# Reading the interface between a minibinder and a DUF4318 protein

The target, a DUF4318 domain-containing protein from the Terrabacteria group: MTEPTYILIRESSNESGYTAHPFPTETSAYAAMDCMVESDTAAIETTYHLSPRVEQVSSYKTQLIFDTIIAESDMTVKITYSVYAIEK

The starting minibinder, 64 residues long: RGPPRISKVKVYSKKKDGKSYWELRLYNGDKELDQRFYFEDEKELDALVDFLEKQGIKVEVIKN

Structure prediction before any mutation:
């Protein structure tokens, strides 16, 4: 009755929105993280014509980092993907 | 070792230069994790809070 649940939270530094997704296993959460990083990388390359940096902050946190111009200002954008285990 | 474990979150209502925002802090029991989340849109905060409650995480609203 105590199956742990995992959650993946995606946050962008230039947006106020978060997305969160539940997963039944640690492996499925990390697989989803890898898919999101890959998808977002491709979208950034298509949209901005640049290659973002991928930084493994830890085994459970990855950041995608790129520089661009938003509202006529130079900005560094970070997209952070984090996995957490739910303690019940 | 697996990912950080969370059992509880605390929500703080804050102001900076007259502008309201919210800070969400993550906990395992009484131990605060290093990650915090910030919201300028209460609707987005409410959505994440609702998601967390559905996963069984305790949500506490902290008054100042």
């Amino acid at each position: 009755m105590t199956e742990p649940t995992y959650i993946l939270i995606r946050e962008s530094s230039n947006e106020s929105g978060y997305t969160a997704h539940p997963f039944p296993t640690e492996t499925s959460a990390y697989a989803a993280m890898d898919c999101m990083v890959e998808s977002d990388t491709a979208a950034i390359e298509t949209t901005y014509h640049l290659s973002p940096r991928v930084e493994q902050v830890s085994s459970y946190k990855t950041q995608l980092i790129f520089d661009t111009i938003i509202a006529e200002s130079d900005m560094t954008v970070k997209i952070t993907y984090s996995v957490y285990a739910i303690e019940k | 070792r697996g990912p950080p474990r969370i059992s509880k979150v605390k929500v703080y209502s804050k102001k900076k230069d007259g502008k309201s925002y919210w800070e969400l802090r993550l906990y395992n029991g009484d131990k605060e994790l290093d990650q915090r989340f910030y919201f300028e849109d209460e609707k987005e905060l409410d959505a994440l809070v609702d998601f967390l409650e559905k996963q069984g995480i305790k949500v506490e609203v902290i008054k100042n």

The site consists largely of target strands. The binder's first strand pairs with the backbone of target Ala85 and Glu87, its third strand meets target Ile9 and Tyr18, and its helix lies against target Ile7, Pro22 and Ile86.

All structures and outcomes here are computed predictions, untested by experiment. Each mutant is made from the incumbent, the best design so far, and replaces it only if predicted to be better.

## The N-terminal loop and the third strand's surroundings

Q: In the binder, loop residue Pro4 rests on target Tyr60 and Tyr84, strand residue Phe37 on target Ile9 and Tyr18, and helix residue Leu48 grazes target Ala20. Does Pro4Gln+Phe37Asn+Leu48Phe do anything to binding at all?

A: Yes, it is predicted to weaken it. Gln4 keeps both tyrosine contacts, Asn37 hydrogen-bonds to target Tyr18 but leaves Ile9, and Phe48 makes only glancing contact. This mutant alone cannot tell us which substitution is responsible.

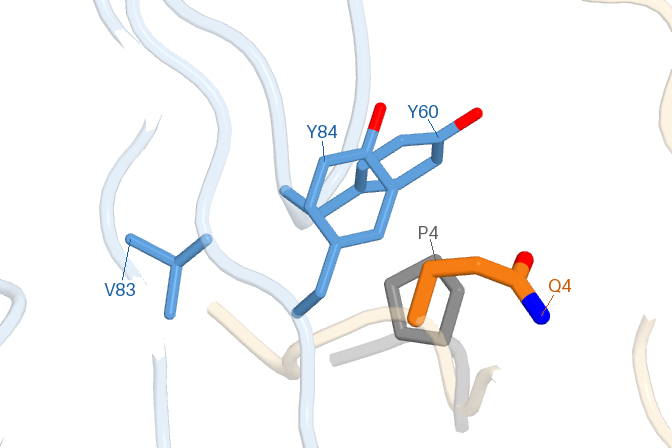
Pro4Gln beside target Tyr60, Val83 and Tyr84, with the old side chain gray, the new one orange and target residues blue. Throughout, dashed lines are the polar contacts of just the one model drawn; the text follows the consensus of the predictions, so the two can differ.

Q: The binder's Tyr38, in the third strand, hydrogen-bonds through its backbone to target Tyr18. Should Tyr38Arg be considered a downgrade from the incumbent?

A: No, it is modelled as essentially a lateral move. Arginine keeps the backbone bond, which probably depends little on the side chain.

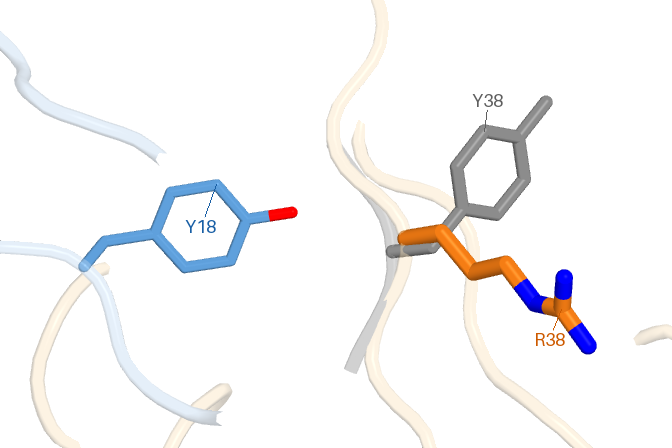
Tyr38Arg beside target Tyr18.

Q: Gln35, in a binder loop, hydrogen-bonds to target Lys61 and lies against Tyr84. What happens to binding when the binder carries Gln35Arg?

A: Predicted binding stays about level. Arginine forms a salt bridge with target Glu11 and a hydrogen bond to Ser82, but brings positive charge near target Lys61. Attraction and repulsion may cancel.

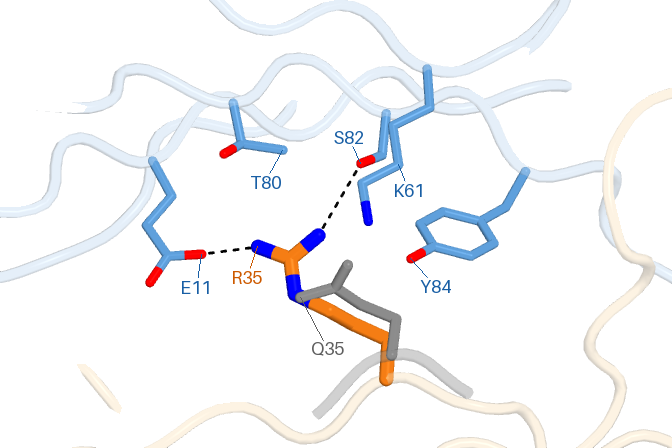
Gln35Arg among target Glu11, Lys61, Ser82 and Tyr84.

Q: Glu44, on the binder's helix, touches target Ser16 and hydrogen-bonds to the Gly17 backbone. How would you characterise the outcome of Glu44Tyr?

A: Essentially unchanged binding is predicted. Tyrosine leans on both target residues and has a backbone hydrogen bond with target Tyr18, apparently an even exchange.

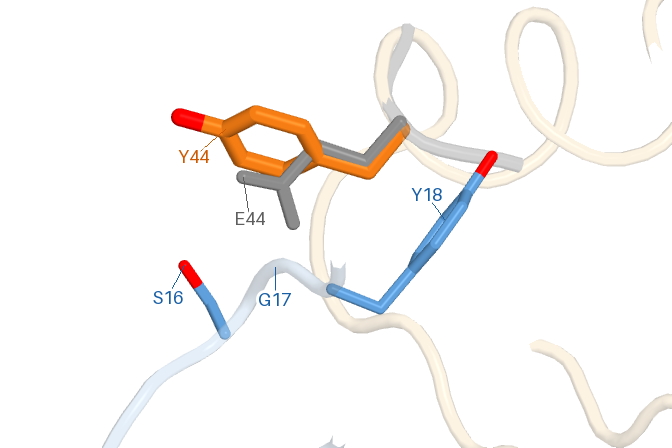
Glu44Tyr beside target Ser16, Gly17 and Tyr18.

Q: The binder's Phe37 covers target Ile9 and Tyr18. Does Phe37Asn alone do anything to binding?

A: Yes, it weakens it in the prediction. Asparagine only skims these residues, and binder Tyr38 loses its backbone bond to target Tyr18. A small polar group is probably a poor cover for this hydrophobic patch.

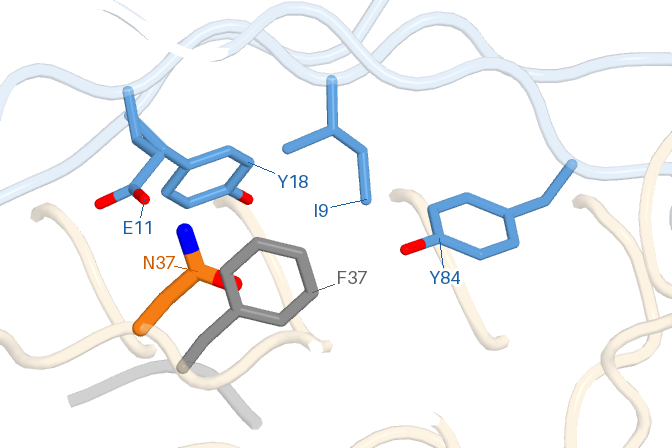
Phe37Asn among target Ile9, Glu11, Tyr18 and Tyr84.

Q: Binder Pro4 meets target Tyr60 and Tyr84, strand residue Phe39 meets target Tyr18, and helix residue Leu52 brushes target Ile7. Is Pro4Ala+Phe39Trp+Leu52Lys a downgrade?

A: Yes, a predicted downgrade. Ala4 keeps its neighbours, Trp39 adds target Ala20 while binder Phe51 loses it, and Lys52 grazes target Ile7 and Ile86. Losing proline or placing charge near hydrophobic residues could hurt, but neither effect is isolated here.

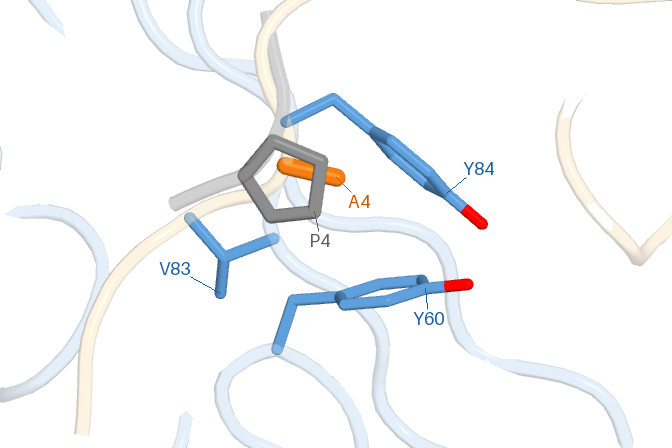
Pro4Ala beside target Tyr60, Val83 and Tyr84.

Q: What happens to binding when Phe37Met replaces the binder's ring over target Ile9 and Tyr18?

A: Binding is expected to stay level. Methionine reaches both residues. Set beside asparagine, this suggests that hydrophobic bulk matters more than aromaticity.

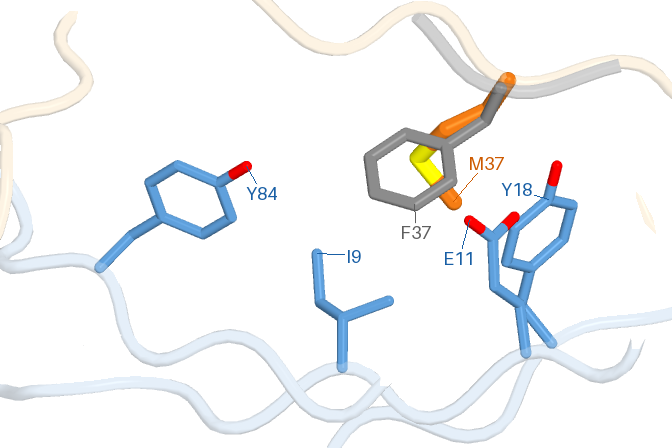
Phe37Met among target Ile9, Glu11, Tyr18 and Tyr84.

## Around target Tyr84 and Ile86

Q: Gln55, on the binder's helix, rests against target Ile86. How would you characterise Gln55Ala?

A: Impaired binding is predicted. Alanine still touches that isoleucine, but binder Phe51 loses target Ala20 and His21, and binder Glu44 loses its hydrogen bond. So small a side chain may let the helix settle differently.

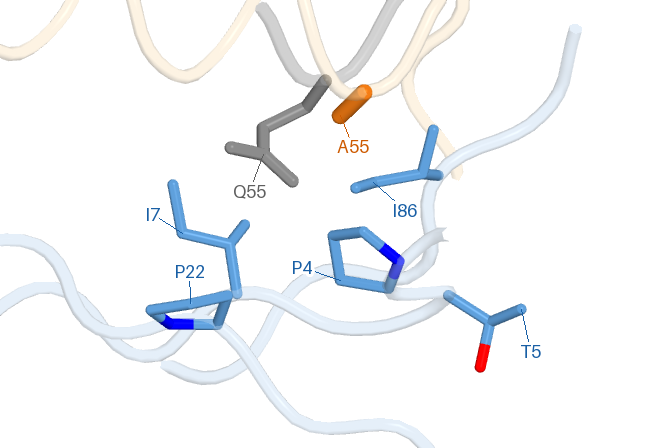
Gln55Ala among target Pro4, Thr5, Ile7, Pro22 and Ile86.

Q: Binder Gln35 reaches target Lys61 and Tyr84. Does shortening it with Gln35Asn do anything to binding?

A: Not really, it is computed to be neutral. Asparagine hardly reaches either residue, so glutamine's contacts probably contribute little.

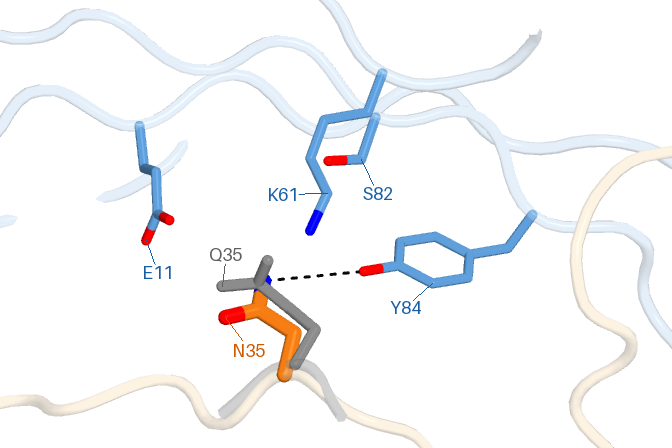
Gln35Asn among target Glu11, Lys61, Ser82 and Tyr84.

Q: Binder Pro4 sits against target Tyr60 and Tyr84 and shares a backbone hydrogen bond with Ala85. Should we consider Pro4Thr a downgrade?

A: Yes, a downgrade in the model. Threonine preserves those contacts, although binder Ser7 loses target Glu87 and the binder's N-terminus gains new partners. The contacts give no clear explanation, but proline's rigidity may help hold the loop in shape.

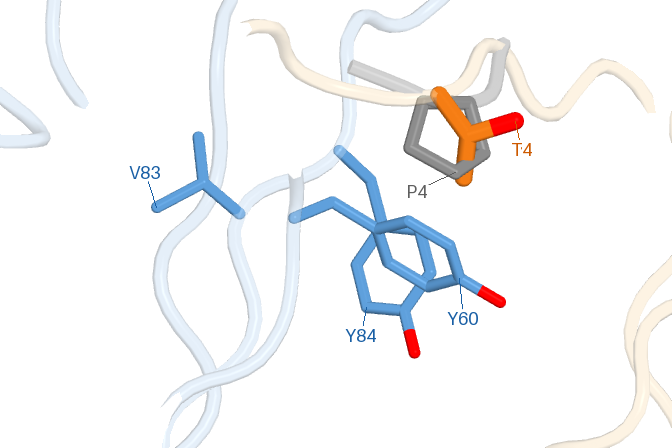
Pro4Thr beside target Tyr60, Val83 and Tyr84.

Q: Binder Gln35 offers target Lys61 a neutral hydrogen bond and touches Tyr84. What happens with Gln35Asp?

A: Predicted binding improves, and this mutant becomes the incumbent. Aspartate forms a salt bridge with target Lys61, and both touches and hydrogen-bonds to target Tyr60 and Tyr84. Since the similarly sized asparagine makes no difference, negative charge is the likely advantage.

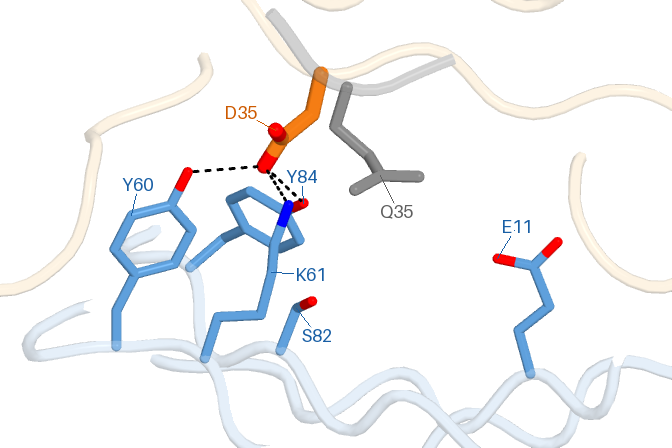
Gln35Asp among target Tyr60, Lys61 and Tyr84.

Q: With Asp35 in place, binder Pro4 still meets target Tyr60 and Tyr84. How would you characterise Pro4Ala alone?

A: Impaired binding is expected. Alanine keeps both contacts and even adds a backbone hydrogen bond with target Val83. As with threonine, a looser backbone may cost more than new contacts return.

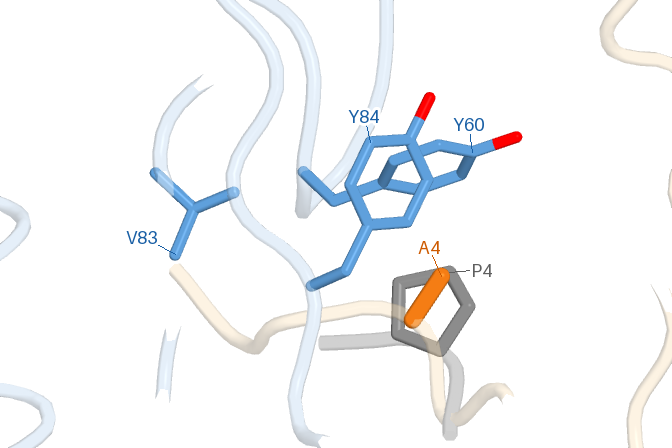
Pro4Ala beside target Tyr60, Val83 and Tyr84.

## The binder's strands and both ends of its helix

Q: In this incumbent, Phe37 touches target Tyr84 as well as Ile9 and Tyr18. Does Phe37Met do anything now?

A: Not really, it is again predicted to be neutral. Methionine gives up target Tyr84 but covers Ile9 and Tyr18, seemingly the more important pair.

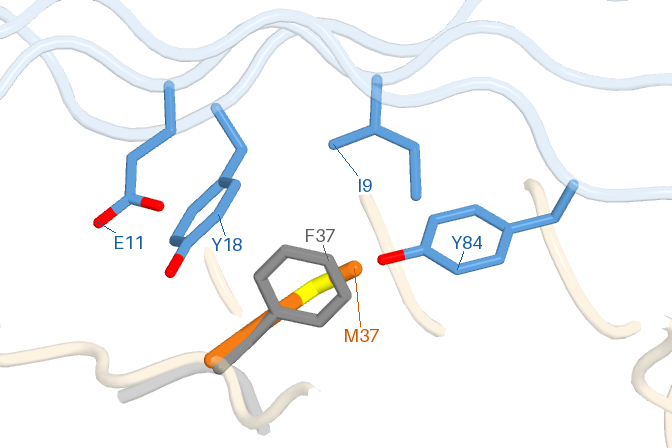
Phe37Met among target Ile9, Glu11, Tyr18 and Tyr84.

Q: Ile6, in the binder's first strand, lies on target Tyr84 and pairs with the Ala85 and Glu87 backbone. Is Ile6Phe a downgrade?

A: Yes, a computed downgrade. The pairing survives and the ring adds target Ile7 and Ile86, so the contacts do not explain the loss. Beta-branched isoleucine may simply suit the strand and the available space better.

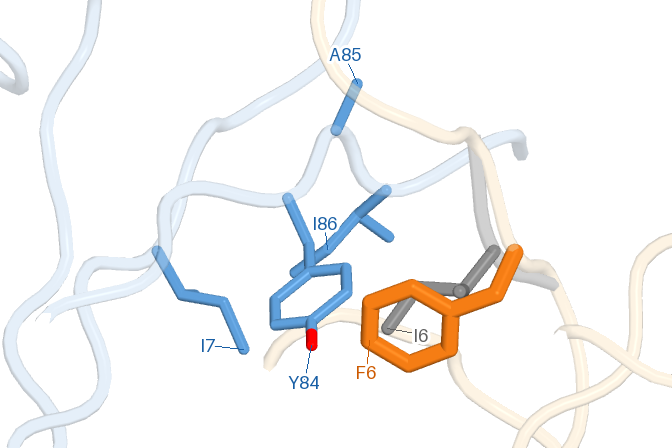
Ile6Phe among target Ile7, Tyr84, Ala85 and Ile86.

Q: Binder Gln55 holds a polar side chain against target Ile86. What happens with Gln55Val?

A: Modelled binding improves, so Val55 joins Asp35 in the incumbent. Valine keeps target Ile86 and adds the target's Pro4. It plausibly suits this nonpolar corner better than glutamine while filling space that alanine cannot.

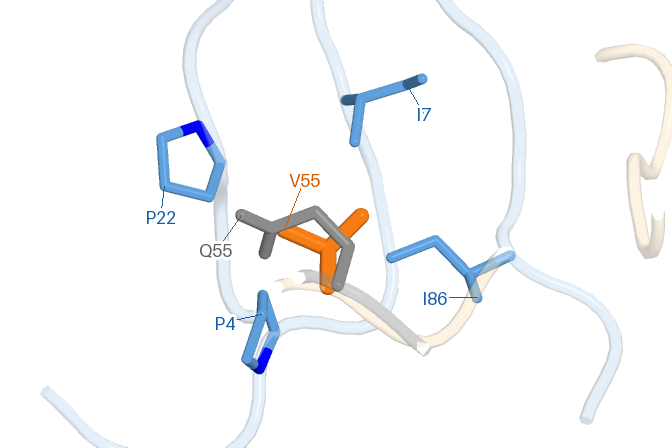
Gln55Val among target Pro4, Ile7, Pro22 and Ile86.

Q: Binder Glu44 now hydrogen-bonds to target Ser16 and the Gly17 backbone. How would you characterise Glu44Ser?

A: Predicted binding is about unchanged. Serine loses both bonds and merely grazes target Gly17. Such bonds may be worth little where water can replace them.

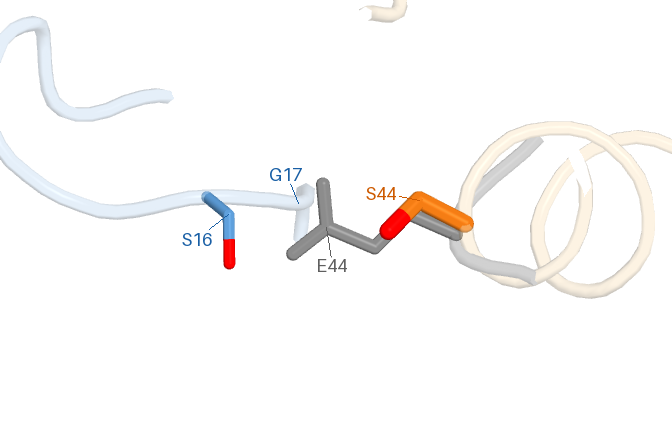
Glu44Ser beside target Ser16 and Gly17.

Q: Binder Ile6 still rests on target Tyr84 within the strand pairing. Does Ile6Arg do anything to binding?

A: Yes, it is predicted to weaken it greatly. Arginine keeps that contact and the pairing, but binder Phe51 loses target Ile7, and binder Arg5 and Ser7 also lose contacts. A long, charged side chain probably disrupts this hydrophobic neighbourhood.

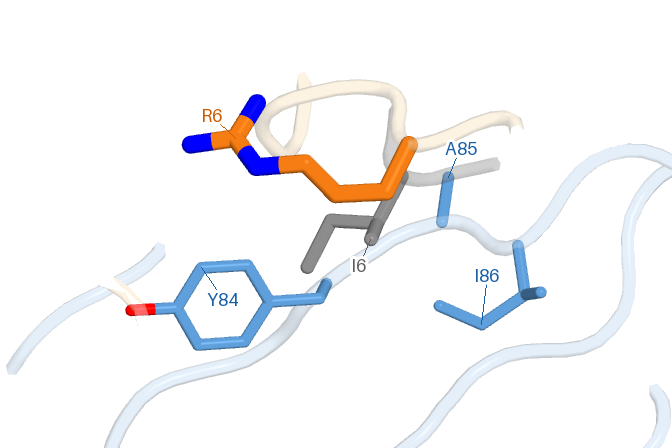
Ile6Arg beside target Tyr84, Ala85 and Ile86.

Q: The binder's terminal Arg1 has no lasting target contact, its Phe37 meets target Ile9, Tyr18 and Tyr84, and its loop residue Ile57 meets target Ile86. Is Arg1Ser+Phe37Met+Ile57Ala a downgrade?

A: No, a predicted upgrade, and all three substitutions are kept. Ser1 stays free, Met37 covers target Ile9 and Tyr18, and Ala57 scarcely reaches target Ile86. Binder Ile6 now touches that isoleucine, and Val55 trades target Pro4 for Thr5. Repacking may explain the gain, but no single substitution can be credited, and Phe37Met alone is neutral in earlier incumbents.

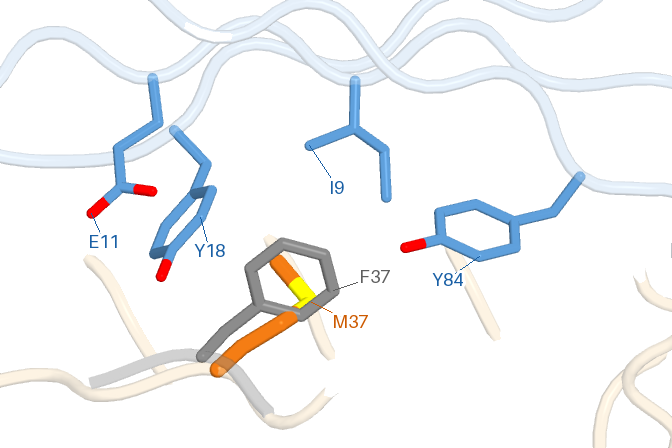
Phe37Met among target Ile9, Glu11, Tyr18 and Tyr84.

## The whole interface

The best design carries Arg1Ser+Gln35Asp+Phe37Met+Gln55Val+Ile57Ala. It is predicted to be far better than the start, and its interface is modelled with confidence.

Its sequence: SGPPRISKVKVYSKKKDGKSYWELRLYNGDKELDDRMYFEDEKELDALVDFLEKVGAKVEVIKN

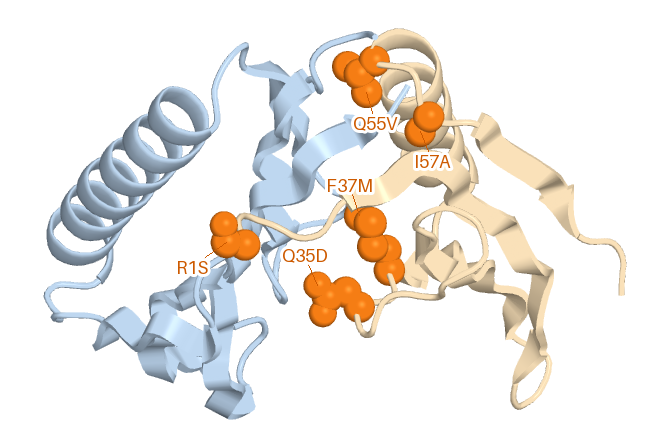
The final complex, with the target pale blue, the binder pale orange and side chains that differ from the start as orange spheres.

The predictions favor a binder that pairs with the backbone of target Ala85 and Glu87, with proline at position 4 and isoleucine at 6. They favor aspartate at 35, facing target Lys61, Tyr60 and Tyr84, and phenylalanine or methionine at 37, over target Ile9 and Tyr18. On the helix they prefer valine at 55, beside target Ile86. Binder Phe51, never varied, spans target Ile7, Ala20, His21 and Pro22, while binder positions 38 and 44 tolerate the substitutions tried.

The predictions argue against alanine or threonine at binder position 4, a small polar residue at 37 and alanine at 55. At position 6 they disfavor phenylalanine and, most strongly, arginine.